User: Here are a UspA domain-containing protein from Pseudomonas and a starting nanobody.

Target: MQSLMLATDLSSAAEPALRRAAALARKYHCPWFILHVVEDETPQAGQQSAGHLERRMEMLARLAGRAPEIWIEHGDVVDQVMACARWAEVDLLVLGAGSLGGYLRDLPCEMLVVPHARNAKAA

Nanobody: QVQLQESGGGLVQPGGSLRLSCTASESVSDFGPMGWYRQISGKERELVARIKLKGTLTDYSDSVKGRFTITRDNTKNTVYLQMNSLKRGDTAVYYCNALASEGYIAENIWGQGTQVTVSS

Backbone model:
Amino acid sequence: MQSLMLATDLSSAAEPALRRAAALARKYHCPWFILHVVEDETPQAGQQSAGHLERRMEMLARLAGRAPEIWIEHGDVVDQVMACARWAEVDLLVLGAGSLGGYLRDLPCEMLVVPHARNAKAA
Amino acid sequence: QVQLQESGGGLVQPGGSLRLSCTASESVSDFGPMGWYRQISGKERELVARIKLKGTLTDYSDSVKGRFTITRDNTKNTVYLQMNSLKRGDTAVYYCNALASEGYIAENIWGQGTQVTVSS
């Protein structure tokens, strides 16, 4: 394992995928990064997403044994996930259960889909 | 904050060569690209070449393939663009671009630009 990527919508439902990615980065002692795609093209939407991730960085670094690198991209989620996985040359893409996995065809790496938390909408 | 310093632009005759350099003041993302875009007068900024600082990936625009070569020196946080067989259509302002972080968030940053003019 040379590196891995988590693609996340930053929802509480996606928390198991986040924790799983951090655990894998710790297990393999490898670099990891988090991709979040903002469909809203305004700069404010990207800044809000960045702020959410920054507030969590100490916890993520403790879980993984190293801080992730965070990429905030804009545009179509499927297109950006595919492009970033290719450019970053990751061995593994981690994502939460949902509609995204059915759209990722010809992925250049292995994919791990992590089930959502049972009470996702309550969080 | 990370800053990019470009150098190497200038005036050259068609068929000539130039070498651009771009140095980052601090380390940039190992997983993101660093490279060059250009703006030809009256057009939008377009990719020229970019290189992954840790790995093997490079991208070139079709208009420069076989003429331009991007290389890196990670010990100096520097990328180089060797520009051979220059044409008048290569006249542009060349901008360095990198993916760099303050803290944990990687953002695209840009240099001030360096003018390349191909004229007889």
């Amino acid at each position: 394992m040379q590196s891995l990527m988590l693609a996340t919508d930053l929802s509480s439902a996606a928390e198991p995928a986040l924790r799983r990615a951090a655990a894998l980065a710790r297990k393999y002692h490898c670099p990891w990064f988090i991709l979040h795609v903002v469909e809203d093209e305004t700069p404010q939407a990207g800044q809000q997403s960045a702020g959410h991730l920054e507030r969590r960085m100490e916890m993520l670094a403790r879980l993984a044994g190293r801080a992730p690198e965070i990429w905030i991209e804009h545009g179509d989620v499927v297109d950006q996930v595919m492009a970033c996985a290719r450019w970053a040359e990751v061995d593994l893409l981690v994502l939460g259960a949902g509609s995204l996995g059915g759209y990722l065809r010809d992925l250049p790496c292995e994919m791990l889909v992590v089930p959502h938390a049972r009470n996702a909408k309550a969080a | 904050q990370v800053q990019l310093q470009e150098s190497g632009g200038g005036l050259v005759q068609p068929g000539g060569s130039l070498r651009l350099s771009c140095t980052a003041s601090e380390s940039v993302s190992d997983f993101g690209p660093m490279g060059w875009y250009r703006q030809i007068s009256g057009k939008e900024r377009e990719l020229v070449a970019r290189i992954k600082l840790k790995g093997t990936l490079t991208d070139y625009s079709d208009s420069v393939k076989g003429r331009f070569t991007i290389t890196r020196d990670n010990t100096k946080n520097t990328v180089y663009l060797q520009m051979n067989s220059l044409k008048r259509g290569d006249t542009a302002v060349y901008y360095c671009n990198a993916l760099a972080s303050e803290g944990y968030i990687a953002e695209n940053i840009w240099g001030q630009g360096t003018q390349v003019t191909v004229s007889s």

How does the nanobody sit?

Advisor: Its CDR3 pairs backbone to backbone with the target strand at Ile70, CDR1 reaches target Glu69 and Pro31, and CDR2 gathers around target Trp87 on a helix. Numbering is sequential along each chain, not an antibody scheme. All structures and binding outcomes here are computed predictions, not measurements.

User: This design is our template, and every mutation is in the nanobody. Tyr104 in CDR3 rests against target Met57 and Ala67, with a backbone hydrogen bond to Ile70. Is Y104V an upgrade or a downgrade?

Advisor: Neither; a predicted sideways move. Valine only grazes Met57 and Ile70, and binder Lys52 loses its salt bridge to target Glu89. New CDR1 contacts may compensate.

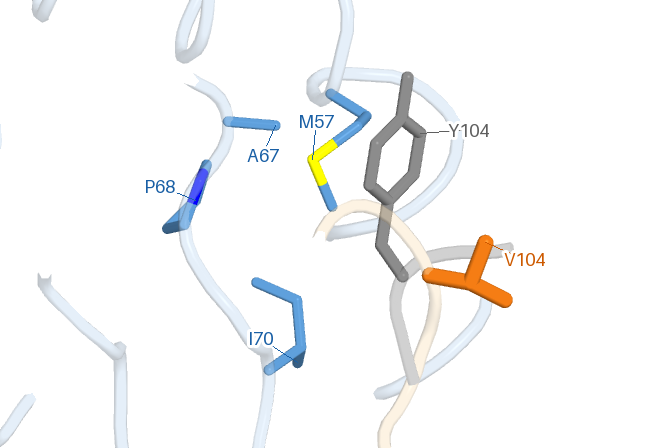
Y104V near target Met57, Ala67, Pro68 and Ile70, with the old side chain gray, the new one orange and target residues blue. These views use one predicted model apiece and draw its polar contacts as dashes; the text follows the consensus of the predictions, so the two can differ.

User: Gly55 in CDR2 just brushes target Glu89. What's the binding outcome of G55D?

Advisor: A predicted reduction, with no reliable pose. Aspartate probably repels Glu89.

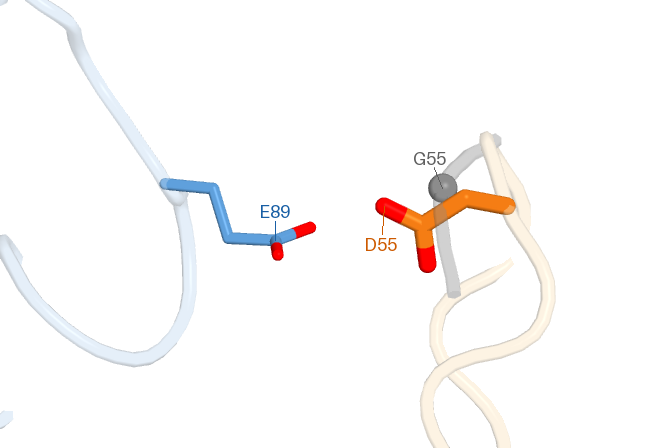
G55D laid onto the template's pose, beside target Glu89.

User: Gly32 in CDR1 lightly touches target Trp71 and Trp87. Would G32I hurt?

Advisor: Yes, it's predicted to hurt, and the pose becomes uncertain. Isoleucine may crowd the tryptophans or restrict the loop.

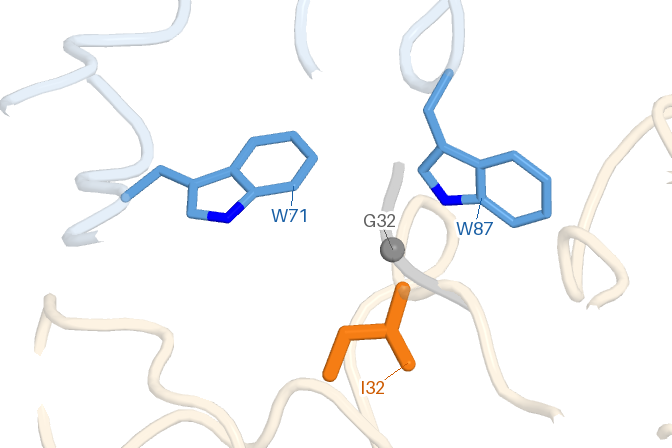
G32I with target Trp71 and Trp87.

User: Phe31 in CDR1 leans on target Pro31. Is F31N an upgrade or a downgrade?

Advisor: A predicted upgrade, and the new template. Asparagine lies against target Phe33 and Trp71 and hydrogen-bonds to Glu69, while binder Ala106 gains a backbone bond to target Ile72. A smaller, polar residue seems to let the strands pair more fully.

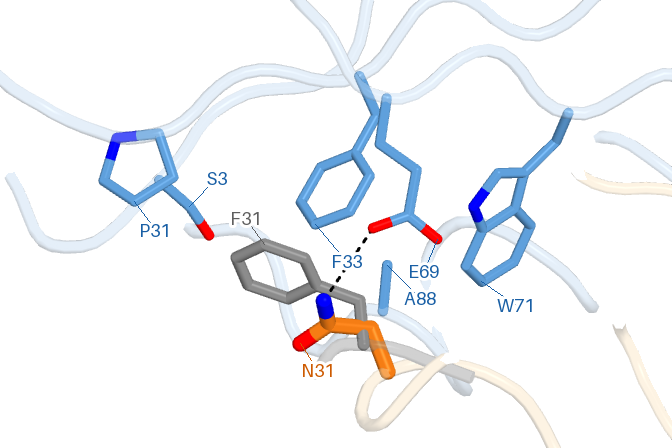
F31N among target Pro31, Phe33, Glu69 and Trp71.

User: Leu99 in CDR3 contacts target Trp71, and Tyr104 still meets Met57, Ala67 and Ile70. What's the outcome of L99W/Y104V?

Advisor: A large predicted reduction, with no dependable pose. Y104V was tolerated earlier, so tryptophan's bulk is suspect, but the template has changed and neither mutation is isolated here.

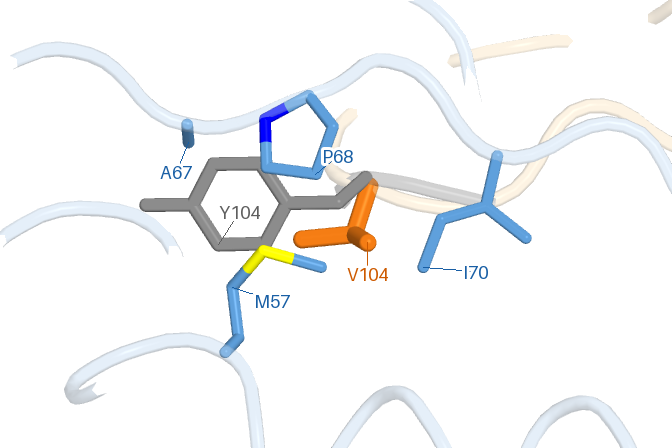
The Y104V site of the double mutant, with target Met57, Ala67, Pro68 and Ile70.

User: Would Y104G, at that same tyrosine, hurt?

Advisor: Yes, it's predicted to hurt badly, leaving no convincing pose. Unlike valine, glycine offers no side chain to Met57 and may loosen the paired backbone.

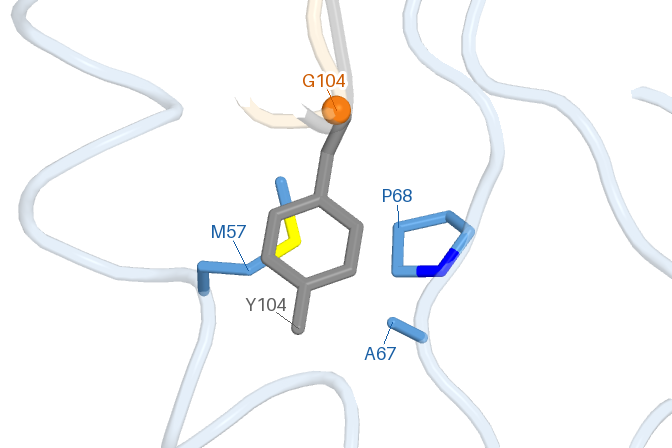
Y104G near target Met57, Ala67 and Pro68.

User: Back to Leu99, against target Trp71. Is L99M an upgrade or a downgrade?

Advisor: Neither, in the prediction. Methionine keeps the Trp71 contact, and its similar size and hydrophobicity probably make it an even trade.

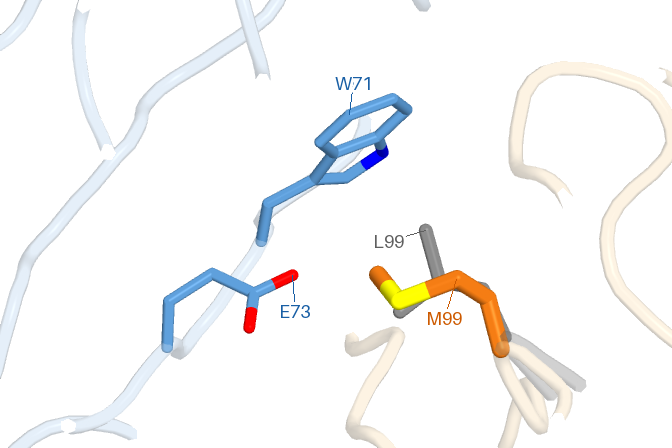
L99M with target Trp71 and Glu73.

User: Asn108 in CDR3 hydrogen-bonds to target Glu73. What's the outcome of changing it along with Leu99, in L99M/N108K?

Advisor: No meaningful shift in predicted binding, though the pose moves. Methionine now reaches target Phe33, Trp71 and Trp87, and lysine leaves Glu73 for Trp87. Binder Arg50 and Lys52 lose Trp87, so gains and losses may cancel.

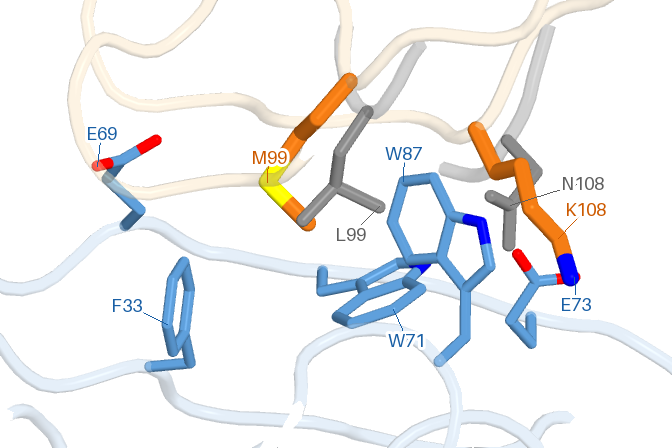
L99M/N108K with the old binder laid onto the new pose, near target Phe33, Trp71, Glu73 and Trp87.

User: Ser29 in CDR1 hydrogen-bonds to target Glu69. Would S29K hurt?

Advisor: Yes, binding is expected to weaken. Lysine lies against Glu69 without a hydrogen bond or salt bridge, so serine's short reach seems to matter more than opposite charge.

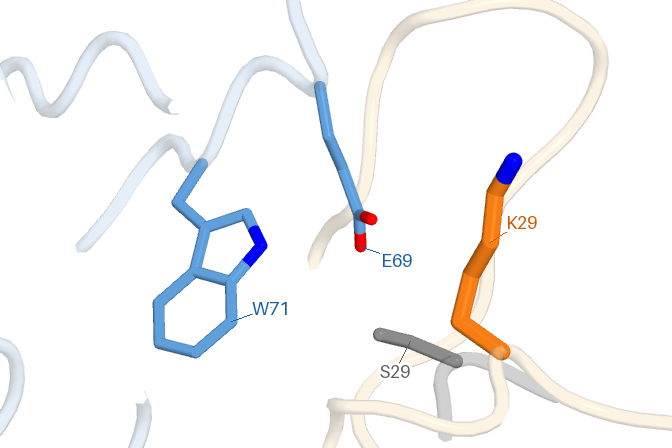
S29K beside target Glu69 and Trp71.

User: Leu57 in CDR2 covers target Arg86, Trp87 and Glu89. Is L57G an upgrade or a downgrade?

Advisor: A steep predicted downgrade, without a trustworthy pose. Glycine presumably strips away the hydrophobic cover on this patch.

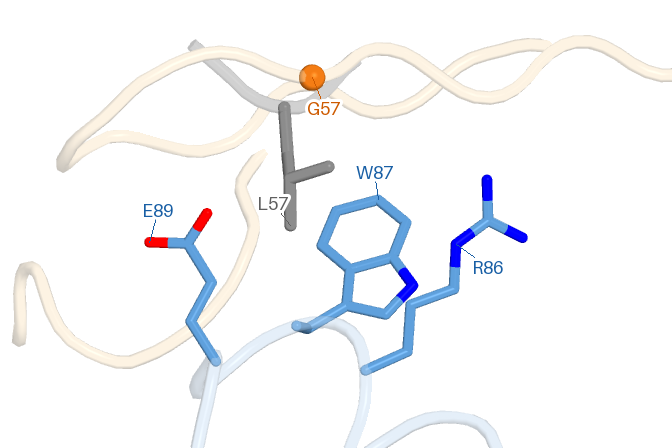
L57G with target Arg86, Trp87 and Glu89.

User: Arg50 in CDR2 presses on target Trp87. What's the outcome of R50A?

Advisor: A predicted improvement, which becomes the template. Alanine still touches Trp87, and binder Asp59 now packs against target Arg86. Removing a long, positive side chain may let that helix settle closer.

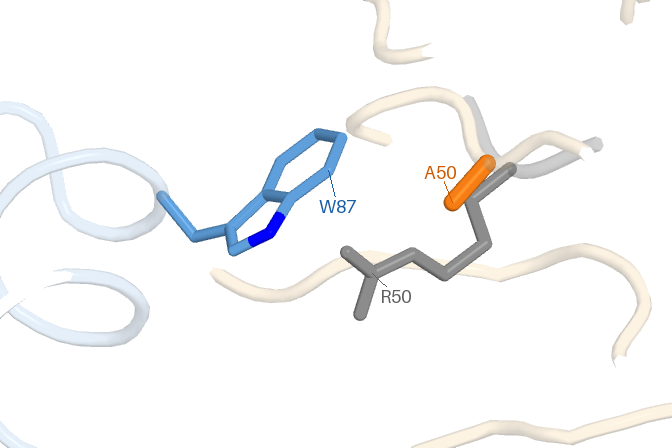
R50A against target Trp87.

User: Gly103 in CDR3 has no stable target contact. Would G103N hurt?

Advisor: No, likely no real effect on predicted binding. Asparagine only skims target Glu54 and Met57, apparently too lightly to matter.

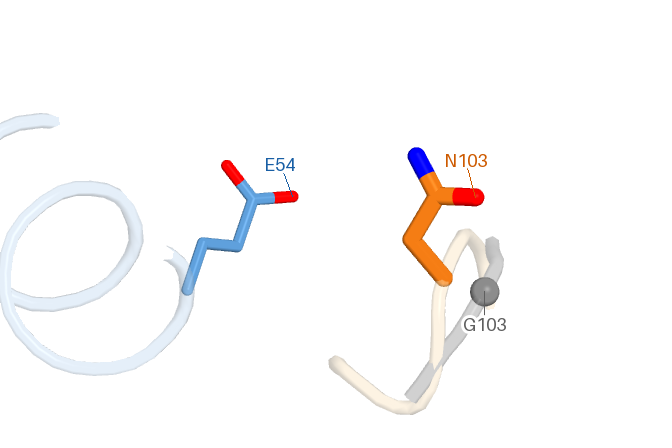
G103N near target Glu54.

User: In CDR3, Ser101 has no regular partner, while Ile105 sits against target Ala50, Glu54 and Ile70. Is S101K/I105V an upgrade or a downgrade?

Advisor: A predicted upgrade, and both mutations join the template. Lysine forms a salt bridge with target Glu69, and valine keeps isoleucine's partners. The charge pair is a plausible cause, but neither mutation appears alone.

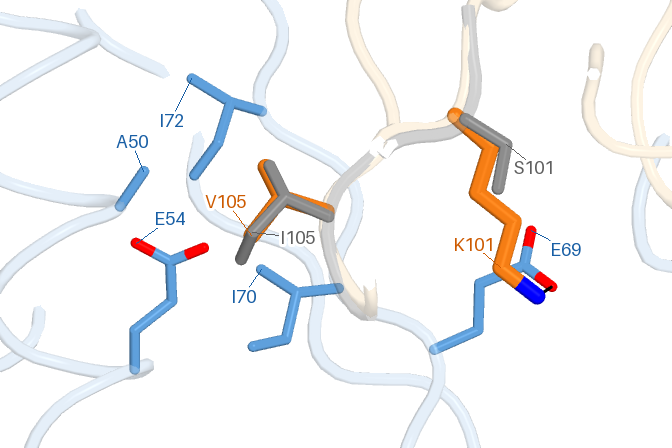
S101K/I105V with target Ala50, Glu54, Glu69 and Ile70.

User: Leu57 still spans target Arg86, Trp87 and Glu89. What's the outcome of L57H?

Advisor: A predicted reduction. Histidine keeps only Trp87, and binder Lys52 loses its hydrogen bond to the backbone of target Ala88. A flat, polar ring seems to cover this patch less well than leucine.

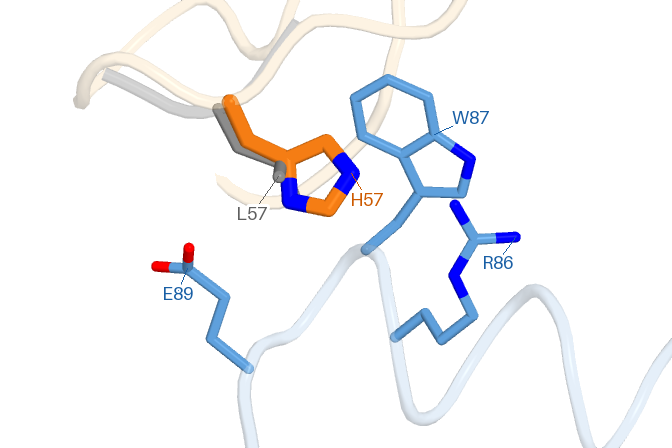
L57H with target Arg86, Trp87 and Glu89.

User: Ser29 still bonds to target Glu69. Would S29D hurt?

Advisor: Yes, severely in the prediction, and no credible pose emerges. Aspartate likely replaces a hydrogen bond with repulsion between like charges.

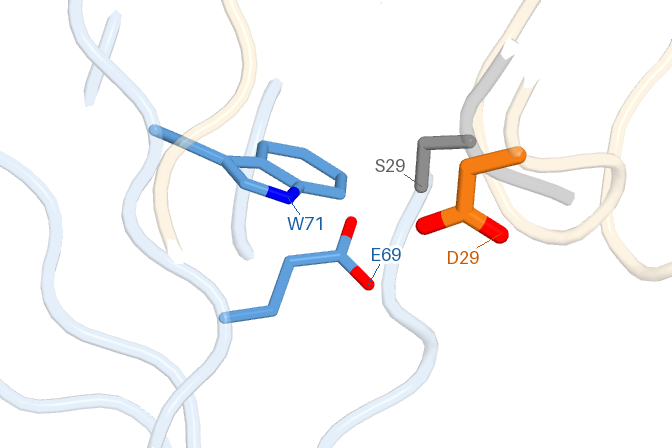
S29D laid onto the template's pose, near target Glu69 and Trp71.

User: Asp59 in CDR2 touches target Trp87 and salt-bridges Arg86. Ala106 in CDR3 makes backbone bonds to target Ile70 and Ile72. Is D59V/A106M an upgrade or a downgrade?

Advisor: A large predicted downgrade. Valine keeps only Trp87. Methionine preserves the backbone bonds and reaches target Glu69 and Trp71, but binder Lys101 loses Glu69. Either lost salt bridge could be responsible.

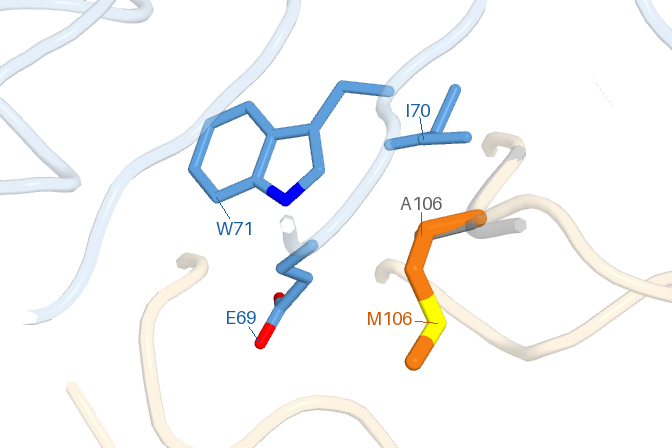
The A106M site of the double mutant, with target Glu69, Ile70 and Trp71.

User: Pro33 in CDR1 rests on target Trp87, and Ala106 pairs with the strand as before. What's the outcome of P33V/A106Y?

Advisor: A large predicted reduction. Valine still meets Trp87. Tyrosine keeps the backbone pairing, touches target Trp71 and hydrogen-bonds to Glu69, but binder Ser29 loses Glu69 and Asn31 loses target Phe33. Bulk at 106 may displace neighbors, though losing proline's rigidity could also contribute.

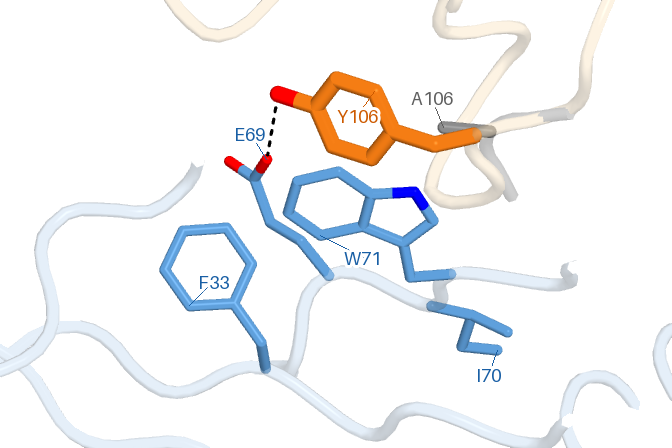
The A106Y site of the double mutant, with target Phe33, Glu69, Ile70 and Trp71.

User: Which design is best overall?

Advisor: The one carrying F31N/R50A/S101K/I105V, which has a confidently modelled interface and is predicted to bind far better than the start.

Final sequence: QVQLQESGGGLVQPGGSLRLSCTASESVSDNGPMGWYRQISGKERELVAAIKLKGTLTDYSDSVKGRFTITRDNTKNTVYLQMNSLKRGDTAVYYCNALAKEGYVAENIWGQGTQVTVSS

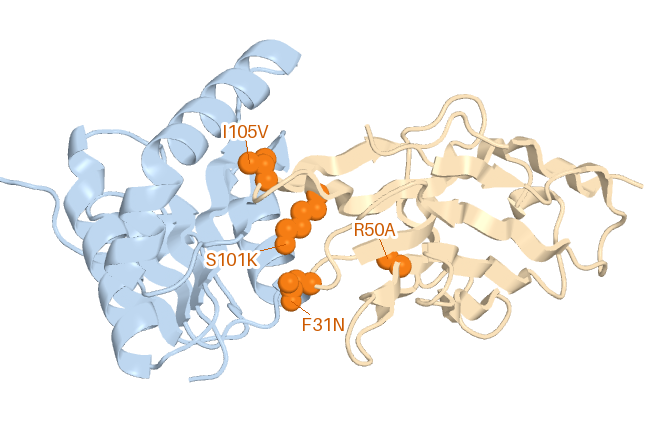
The final complex, with the target pale blue, the nanobody pale orange and the mutated side chains as orange spheres.

User: What does this target want from a binder?

Advisor: The predictions favor backbone pairing with target Ile70 and Ile72 through binder Tyr104 and Ala106, supported by a hydrophobic side chain at 105 and leucine or methionine at 99, against target Trp71. Target Glu69 suits the short hydrogen-bond donors Ser29 and Asn31, and probably the positive Lys101. Around target Trp87, they favor hydrophobic Leu57 and small Ala50, in designs that keep Pro33 and the salt bridges from Lys52 to target Glu89 and Asp59 to target Arg86.

They disfavor acidic residues at binder positions 29 and 55, lysine at 29, isoleucine at 32, histidine at 57, and glycine at 57 or 104. Large side chains at 106 and tryptophan at 99 also look risky, though that evidence comes only from double mutants.